# Editing an antibody Fv against a HigA family antidote protein

## The starting design

The target was a HigA family addiction module antidote protein from Nostocales, possibly a single domain of it.

Target sequence: MIEITRTFTPDWVSPPGDTIADLLEERDWTQAQLADRLGYTEKHISLLINGKAPINEETALKLERVLGSTAAFWLSREAQYRAHLAQREEETGLSQVQ

Starting Fv: VH: QVQLQESGPGLVKPSETLSLTCTVSGGSFSSRSREYGWIRQPPGKGLEWIGSIYGSGSTYYNPSLKSRVTISVDTSKNQFSLKMNSMTAADTAVYYCARASILGLNGYSQTIILAFVYWGQGTLVTVSS VL: QSALTQPPSVSGAPGQRVAISCTGSSANIGARYVVHWYQQLPRTAPKLLIYGSSNRPSGVPDRFSGSQSGTSASLVITGLQPEDEADYFCQSYDDSLKADVFGTGTKVTVL

In silico complex, binder last:
Amino acid sequence: MIEITRTFTPDWVSPPGDTIADLLEERDWTQAQLADRLGYTEKHISLLINGKAPINEETALKLERVLGSTAAFWLSREAQYRAHLAQREEETGLSQVQ
Amino acid sequence: QVQLQESGPGLVKPSETLSLTCTVSGGSFSSRSREYGWIRQPPGKGLEWIGSIYGSGSTYYNPSLKSRVTISVDTSKNQFSLKMNSMTAADTAVYYCARASILGLNGYSQTIILAFVYWGQGTLVTVSS
Amino acid sequence: QSALTQPPSVSGAPGQRVAISCTGSSANIGARYVVHWYQQLPRTAPKLLIYGSSNRPSGVPDRFSGSQSGTSASLVITGLQPEDEADYFCQSYDDSLKADVFGTGTKVTVL
Repeated sequence: MIEITRTFTPDWVSPPGDTIADLLEERDWTQAQLADRLGYTEKHISLLINGKAPINEETALKLERVLGSTAAFWLSREAQYRAHLAQREEETGLSQVQ
Repeated sequence: QVQLQESGPGLVKPSETLSLTCTVSGGSFSSRSREYGWIRQPPGKGLEWIGSIYGSGSTYYNPSLKSRVTISVDTSKNQFSLKMNSMTAADTAVYYCARASILGLNGYSQTIILAFVYWGQGTLVTVSS
Repeated sequence: QSALTQPPSVSGAPGQRVAISCTGSSANIGARYVVHWYQQLPRTAPKLLIYGSSNRPSGVPDRFSGSQSGTSASLVITGLQPEDEADYFCQSYDDSLKADVFGTGTKVTVL
């Protein structure tokens, strides 16, 4: 059965870490617990959540196993976020030069 | 714990503007994908979604109310607000603010399941001439 | 008018099973939008009870269950308890209205 959730296509892009943080809140998990389950340090988890470390293929597979969804979901969210950052950096650089 | 609290006047005259503020404590306000909503309930009746604002500032309104509703956010104060113009007796209700959480993921449709998890206590707004 | 219709009331004795229907249309539940359920105790704010049609948040007893089929959804309470006496609202999204919609509400009375 295919379920459709209420979704809006927002005109903003947030780091996939916002999704991670929301899931931790619902499950009453700490970042330390997530770090342990993923096999990462707490510092690395903090960087992932804040959008300062990328989600690569290995991390996406770990997130699928521990948090759910699919690796494709996590990689797609990461790609959208990185594209947004690149566009914002280009716009900011043009503004500063001018 | 995340807590929400409505504040604003409990009595509004007909044709005037309602202004309510919701203060969010005990959680992060920084997430751009986090939905904050206003829902109302006339005494003895059901719930009506008024509109929502995301942490990004993007807004979505119930089309039946859209012409007279404005929702805004002040992330520096962890607050979001409702303004509703041209109030009438039919607008007498308990007004709730609420915060959604992401509760599930659908990897096949690339969608997020959102539901209002945290609610304020509600504030009764009476429109009386 | 109301996009999601519920029976105004249902009742049962302690330990019994009650079911609450949420009847929608092709614009909401029939378009496969998920259904959320909220419990509202007297003079309190709604509390999320079921999300994504059939999932329980942390702390909700397994005697509450939800399902969705066709244009309708259902909330079932087994082993009815006195503290289950409350109003129950379904919620979904309606494509025609471009809005979140709540059901008309059902009062559960425990006899």

All structures and outcomes here were computed, and none was measured in a laboratory. Binder residues carry VH or VL and are numbered sequentially along each chain, not by an antibody scheme; unprefixed residues are the target's.

The Fv lay across the target's N-terminal loop and neighbouring helices. CDR-H1 and CDR-H2 surrounded W12, CDR-H3 reached S69, F73 and W74, and VL met E3 through R6. VH R34 and VH R99 paired with the acidic D22 and E25. Each trial was compared with the best design so far, called the reference.

## Trial 1: VH S31Y + VH E35D + VH I113Y

VH S31 rested against D18, VH E35 formed a salt bridge with R6, and VH I113 touched T5. After these swaps, predicted affinity was lower. No reliable pose emerged, so neither the added rings nor the shorter acid could be singled out.

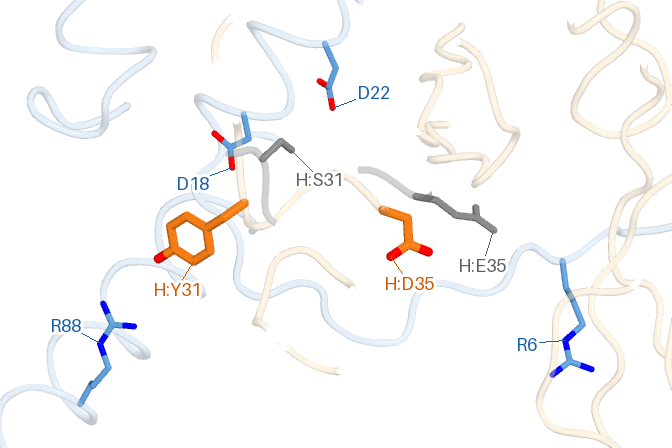
VH S31Y and VH E35D near R6, D18 and D22, with old side chains gray, new ones orange and target residues blue. The close-ups each come from a single predicted structure, whose polar contacts are dashed; only those that persist from model to model count as bonds in the text.

## Trial 2: VL Y93L

VL Y93, in CDR-L3, leaned on R6. Judged against the reference, the variant's modelled hold was about equally firm, and the reference stayed. The pose shifted and the leucine met F8. New hydrogen bonds to the F8 backbone may have offset losses such as the salt bridge between VH E35 and R6.

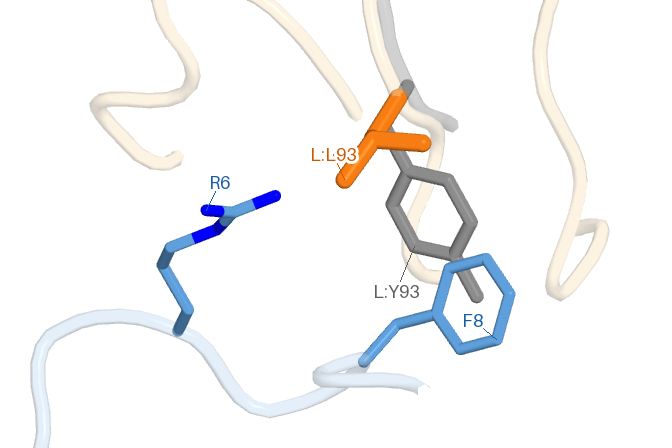
VL Y93L beside R6 and F8, with the old binder laid onto the new pose.

## Trial 3: VH S31T + VH Q110G

VH S31 touched D18, and VH Q110, in CDR-H3, lay against F73. Following these swaps, the binder was expected to bind less tightly. Its placement was uncertain. Glycine removes a side chain and loosens a loop, but the threonine could equally have been responsible.

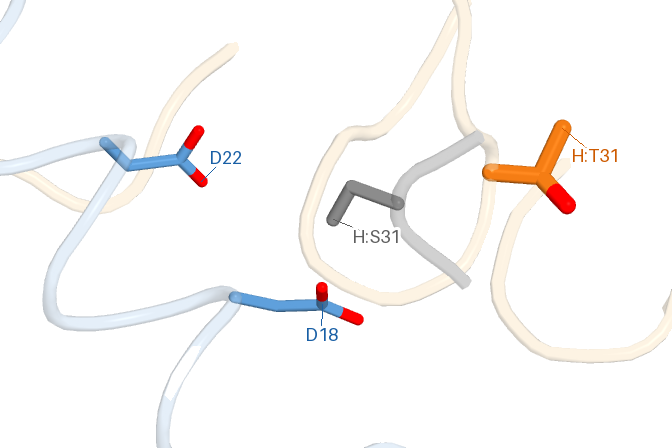
VH S31T near D18 and D22, with the variant laid onto the earlier design's pose.

## Trial 4: VH Y54E + VH S56Y + VH I102Y

In CDR-H2, VH Y54 contacted F8 and W12, and VH S56 contacted W12; VH I102 met T19 and D22. The model estimated that the swaps diminished binding. It settled on no clear pose. Placing a charge against aromatic rings was one plausible cost, though untested alone.

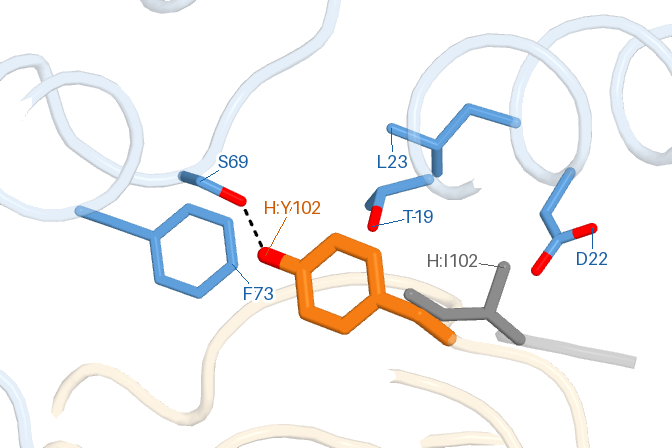
VH I102Y among T19, D22, L23, S69 and F73.

## Trial 5: VH S33F + VH S58K

VH S33 only grazed W12, S14, D18 and D22, while VH S58 touched W12. Incorporating the pair left predicted affinity about the same, and neither was kept. The phenylalanine spread along W12 through P15, and the lysine remained against W12. CDR-H3 gained contacts with D22 as CDR-H1 lost some with D18, perhaps an even exchange.

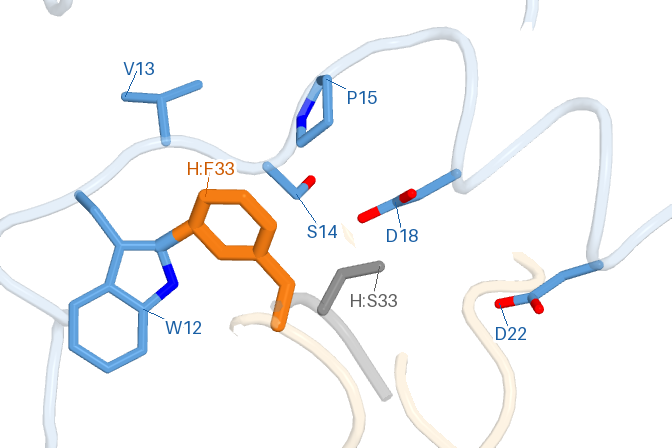
VH S33F beside W12, V13, S14, P15, D18 and D22.

## Trial 6: VH Q110P

VH Q110 sat against the helical residue F73. After the swap, computed affinity was higher, and this variant became the reference. The proline lay against S76, R77 and Q80, and new backbone hydrogen bonds joined VH I112 to T7 and VL A31 to R6. Although R6 lost its salt bridges, a stiffer CDR-H3 may have favored this new seating.

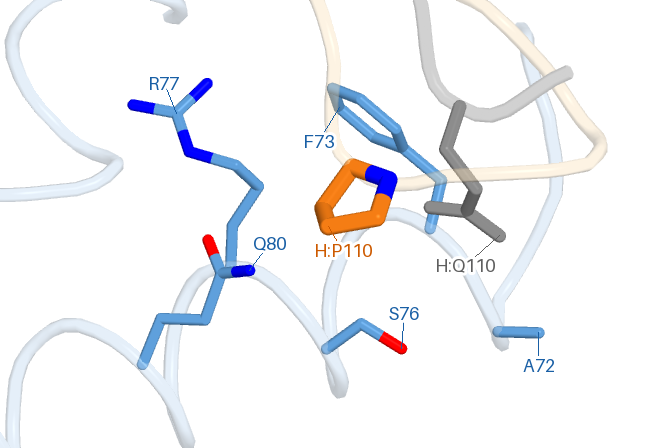
VH Q110P near F73, S76, R77 and Q80.

## Trial 7: VL A31T

VL A31, in CDR-L1, hydrogen-bonded to R6 through its backbone. Against the reference, the variant's predicted grip was looser. No dependable pose was found. A branched side chain might have disturbed the backbone geometry that this bond needed.

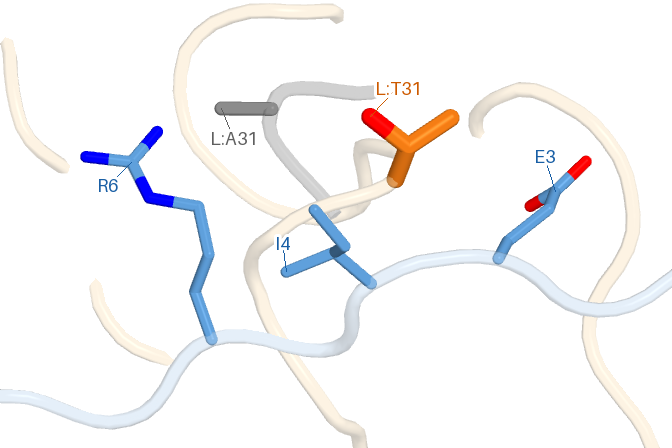
VL A31T near E3, I4 and R6, with the variant laid onto the earlier design's pose.

## Trial 8: VH T111S

VH T111 made only glancing contact with T7, T9 and F73. Following the swap, the binder was predicted to bind less tightly. The complex could not be modelled with confidence, and such faint contacts did not explain why losing a methyl group mattered.

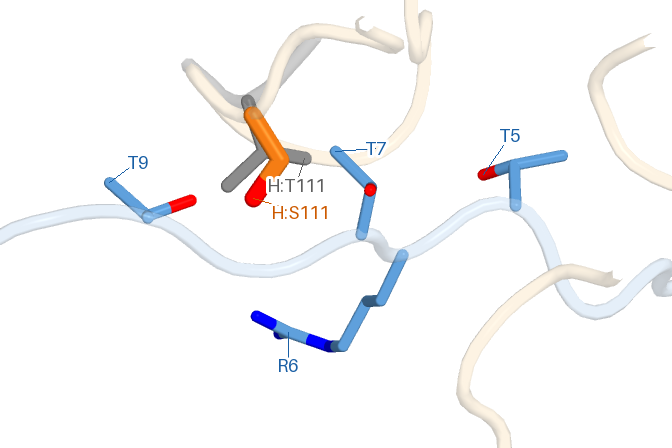
VH T111S beside T5, R6, T7 and T9.

## Trial 9: VH S33T + VH T111Q + VL V34S

VH S33 now touched W12 and hydrogen-bonded to D22, VH T111 skimmed the target, and VL V34 contacted T5 and paired backbones with R6. The model estimated that the combination weakened binding. Without a trustworthy pose, the cause remained unresolved.

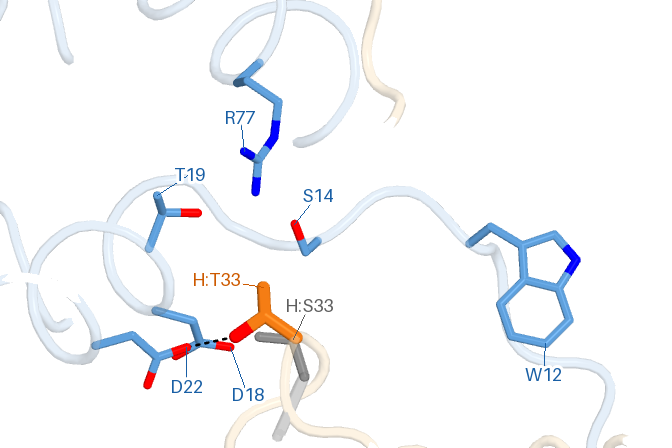
VH S33T among W12, S14, D18, T19, D22 and R77.

## Trial 10: VH S33D + VH P110Q

VH S33 lay between W12 and D22, and VH P110 against S76, R77 and Q80. Incorporating these swaps boosted predicted affinity, giving a new reference. The aspartate hydrogen-bonded to W12 and S14 and formed a salt bridge with R77; the restored glutamine bonded to S76.

This design differed from the start only by VH S33D, which isolated that swap's benefit over the start. A short carboxylate apparently suited a site offering hydrogen-bond donors and a positive charge.

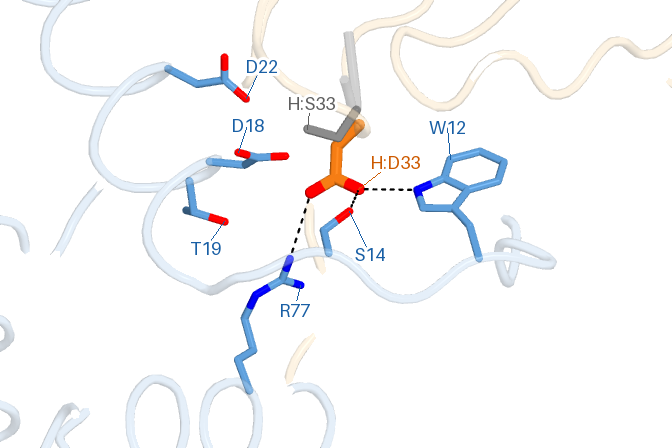
VH S33D among W12, S14, D18, T19, D22 and R77.

## Trial 11: VH D33E

VH D33 linked W12, S14 and R77. After the swap, modelled affinity was lower. Glutamate kept the S14 bond and the R77 salt bridge, but traded W12 for T19 and approached the like-charged D22. The extra methylene probably carried the charge too near the acidic helix.

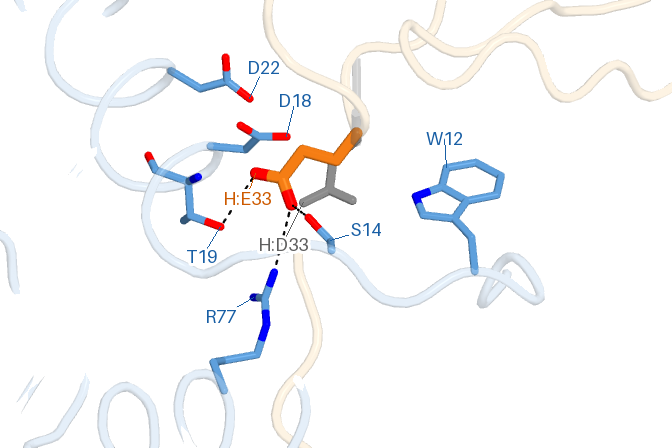
VH D33E among W12, S14, D18, T19, D22 and R77.

## Trial 12: VH R32N

VH R32 lay along S14 and P15, made backbone hydrogen bonds with W12 and D18, and formed a salt bridge with D18. Compared with the reference, the variant's computed hold was far looser. No credible pose remained. Asparagine presumably lacked the reach and charge to serve both the loop and the helix.

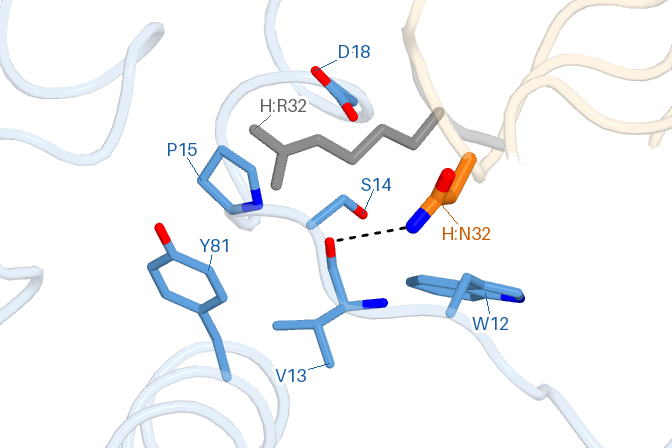
VH R32N near W12, S14, P15, D18 and Y81.

## Trial 13: VH G27L + VH Y54W

VH G27 brushed E25, and VH Y54 nestled against F8 and W12. Following the swaps, the binder was expected to bind much less tightly. Its position was poorly defined. Tryptophan may have crowded the aromatic site, or leucine may have strained a turn that needed glycine.

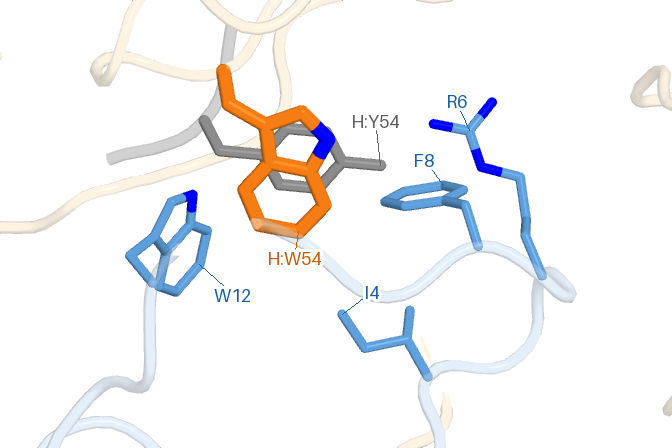
VH Y54W beside I4, R6, F8 and W12.

## Trial 14: VH E35Q + VH L114Y + VL Y33D

Neither VH E35 nor VH L114 contacted the target consistently, while VL Y33 touched R6 and T7 and hydrogen-bonded to R6. The model estimated that the swaps strengthened binding, and all were carried forward.

VH Y114 lay against F8, hydrogen-bonded to D22 and made a backbone bond with T7. VH Q35 and VL D33 had no lasting contacts, and VH D33 switched its salt bridge from R77 to R6. Tyrosine's ring and hydroxyl plausibly suited this mixed aromatic and acidic surface, but no variant isolated their contribution.

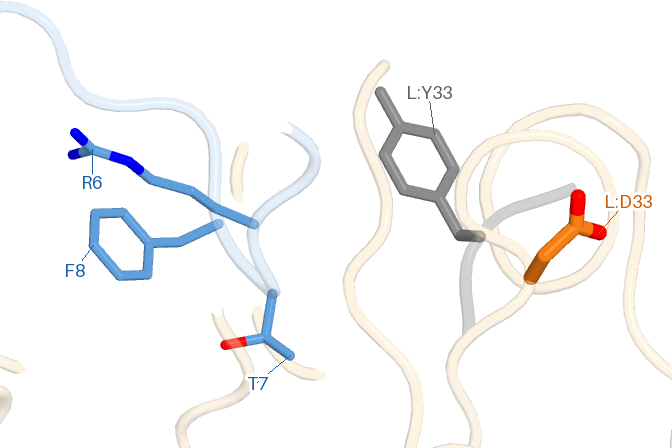
VL Y33D near R6, T7 and F8.

## Trial 15: VH D33N + VH Y114R

VH D33 held R6, W12 and S14, and VH Y114 spanned T7, F8 and D22. Incorporating the pair sharply reduced predicted affinity. The neutral asparagine kept the hydrogen bonds to W12 and S14 but lost the salt bridge, and the arginine found no stable partner. Either loss, or both, could have accounted for the drop.

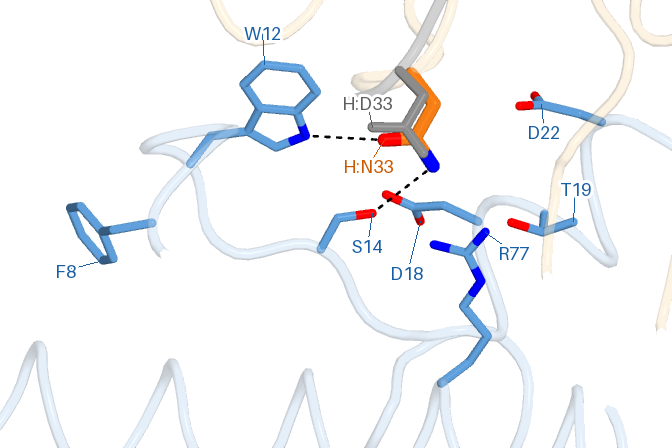
VH D33N among F8, W12, S14, D18, D22 and R77.

## Trial 16: VH R99Y

VH R99, at the base of CDR-H3, formed a salt bridge with E25. After the swap, computed affinity was much lower. The tyrosine still hydrogen-bonded to E25, but contacts with I4, F8 and T9 disappeared elsewhere. A neutral hydroxyl seemed a poor substitute for a positive charge facing this helix.

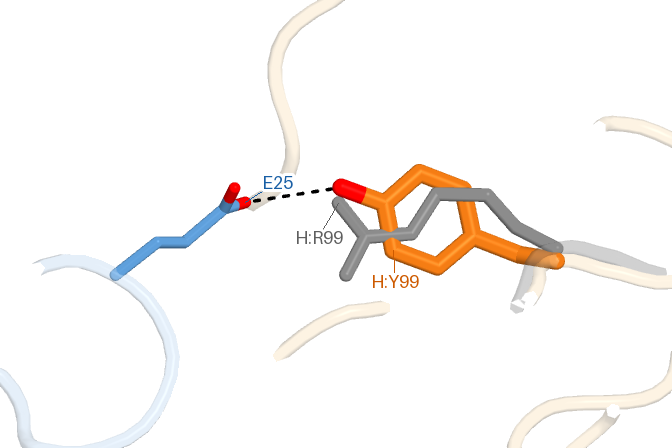
VH R99Y beside E25.

## Trial 17: VH S31T + VH R99Y + VH Y118L

VH S31 touched D18 and hydrogen-bonded to D22, VH R99 paired with E25, and VH Y118 lightly met E26. Judged against the reference, the variant's predicted hold was far weaker. No convincing pose appeared. VH R99Y had been costly alone, so the other swaps' effects could not be read.

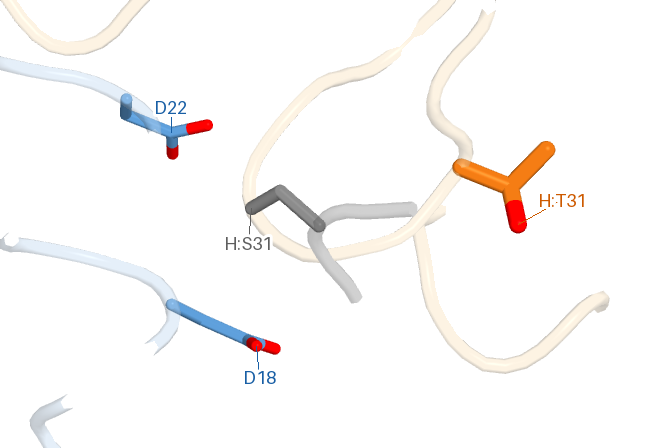
VH S31T near D18 and D22, with the variant laid onto the earlier design's pose.

## The final design

The best design came from trial 14 and carried VH S33D + VH E35Q + VH L114Y + VL Y33D. It was predicted to bind far better than the start, with a confidently modelled interface.

Final Fv: VH: QVQLQESGPGLVKPSETLSLTCTVSGGSFSSRDRQYGWIRQPPGKGLEWIGSIYGSGSTYYNPSLKSRVTISVDTSKNQFSLKMNSMTAADTAVYYCARASILGLNGYSQTIIYAFVYWGQGTLVTVSS VL: QSALTQPPSVSGAPGQRVAISCTGSSANIGARDVVHWYQQLPRTAPKLLIYGSSNRPSGVPDRFSGSQSGTSASLVITGLQPEDEADYFCQSYDDSLKADVFGTGTKVTVL

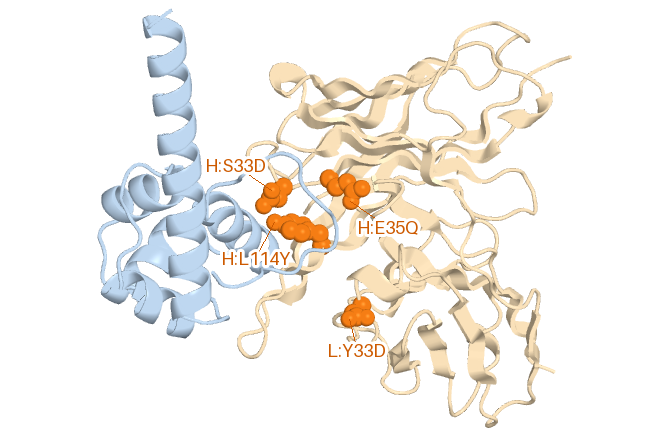
The final complex, with the target pale blue, the binder pale orange and side chains that differ from the start as orange spheres.

## What this target wants from a binder

The predictions favored positive charge facing the acidic helix that carries D18, D22 and E25. Arginines at VH 32 and VH 99 had the clearest support, and VH R34 added salt bridges. At VH 33 they favored aspartate, a short acid able to bond to W12 and S14 while pairing with a target arginine.

The best model placed aromatic rings against F8 and W12, with tyrosines at VH 54, VH 60 and VH 114. VH I102, VH L105 and VH I112 supplied nonpolar contact with L23, F73 and W74, while the CDR-H3 backbone hydrogen-bonded to T5 and T7. These features were read from the structure and were not tested singly.

The predictions argued against replacing VH R32 or VH R99 with the neutral residues tried, and against lengthening VH D33. In the pose where they were tried, even the small swaps VL A31T and VH T111S were unfavorable. Changes at VH 31 and VH 54 appeared only in losing combinations, which warranted caution without establishing their individual effects.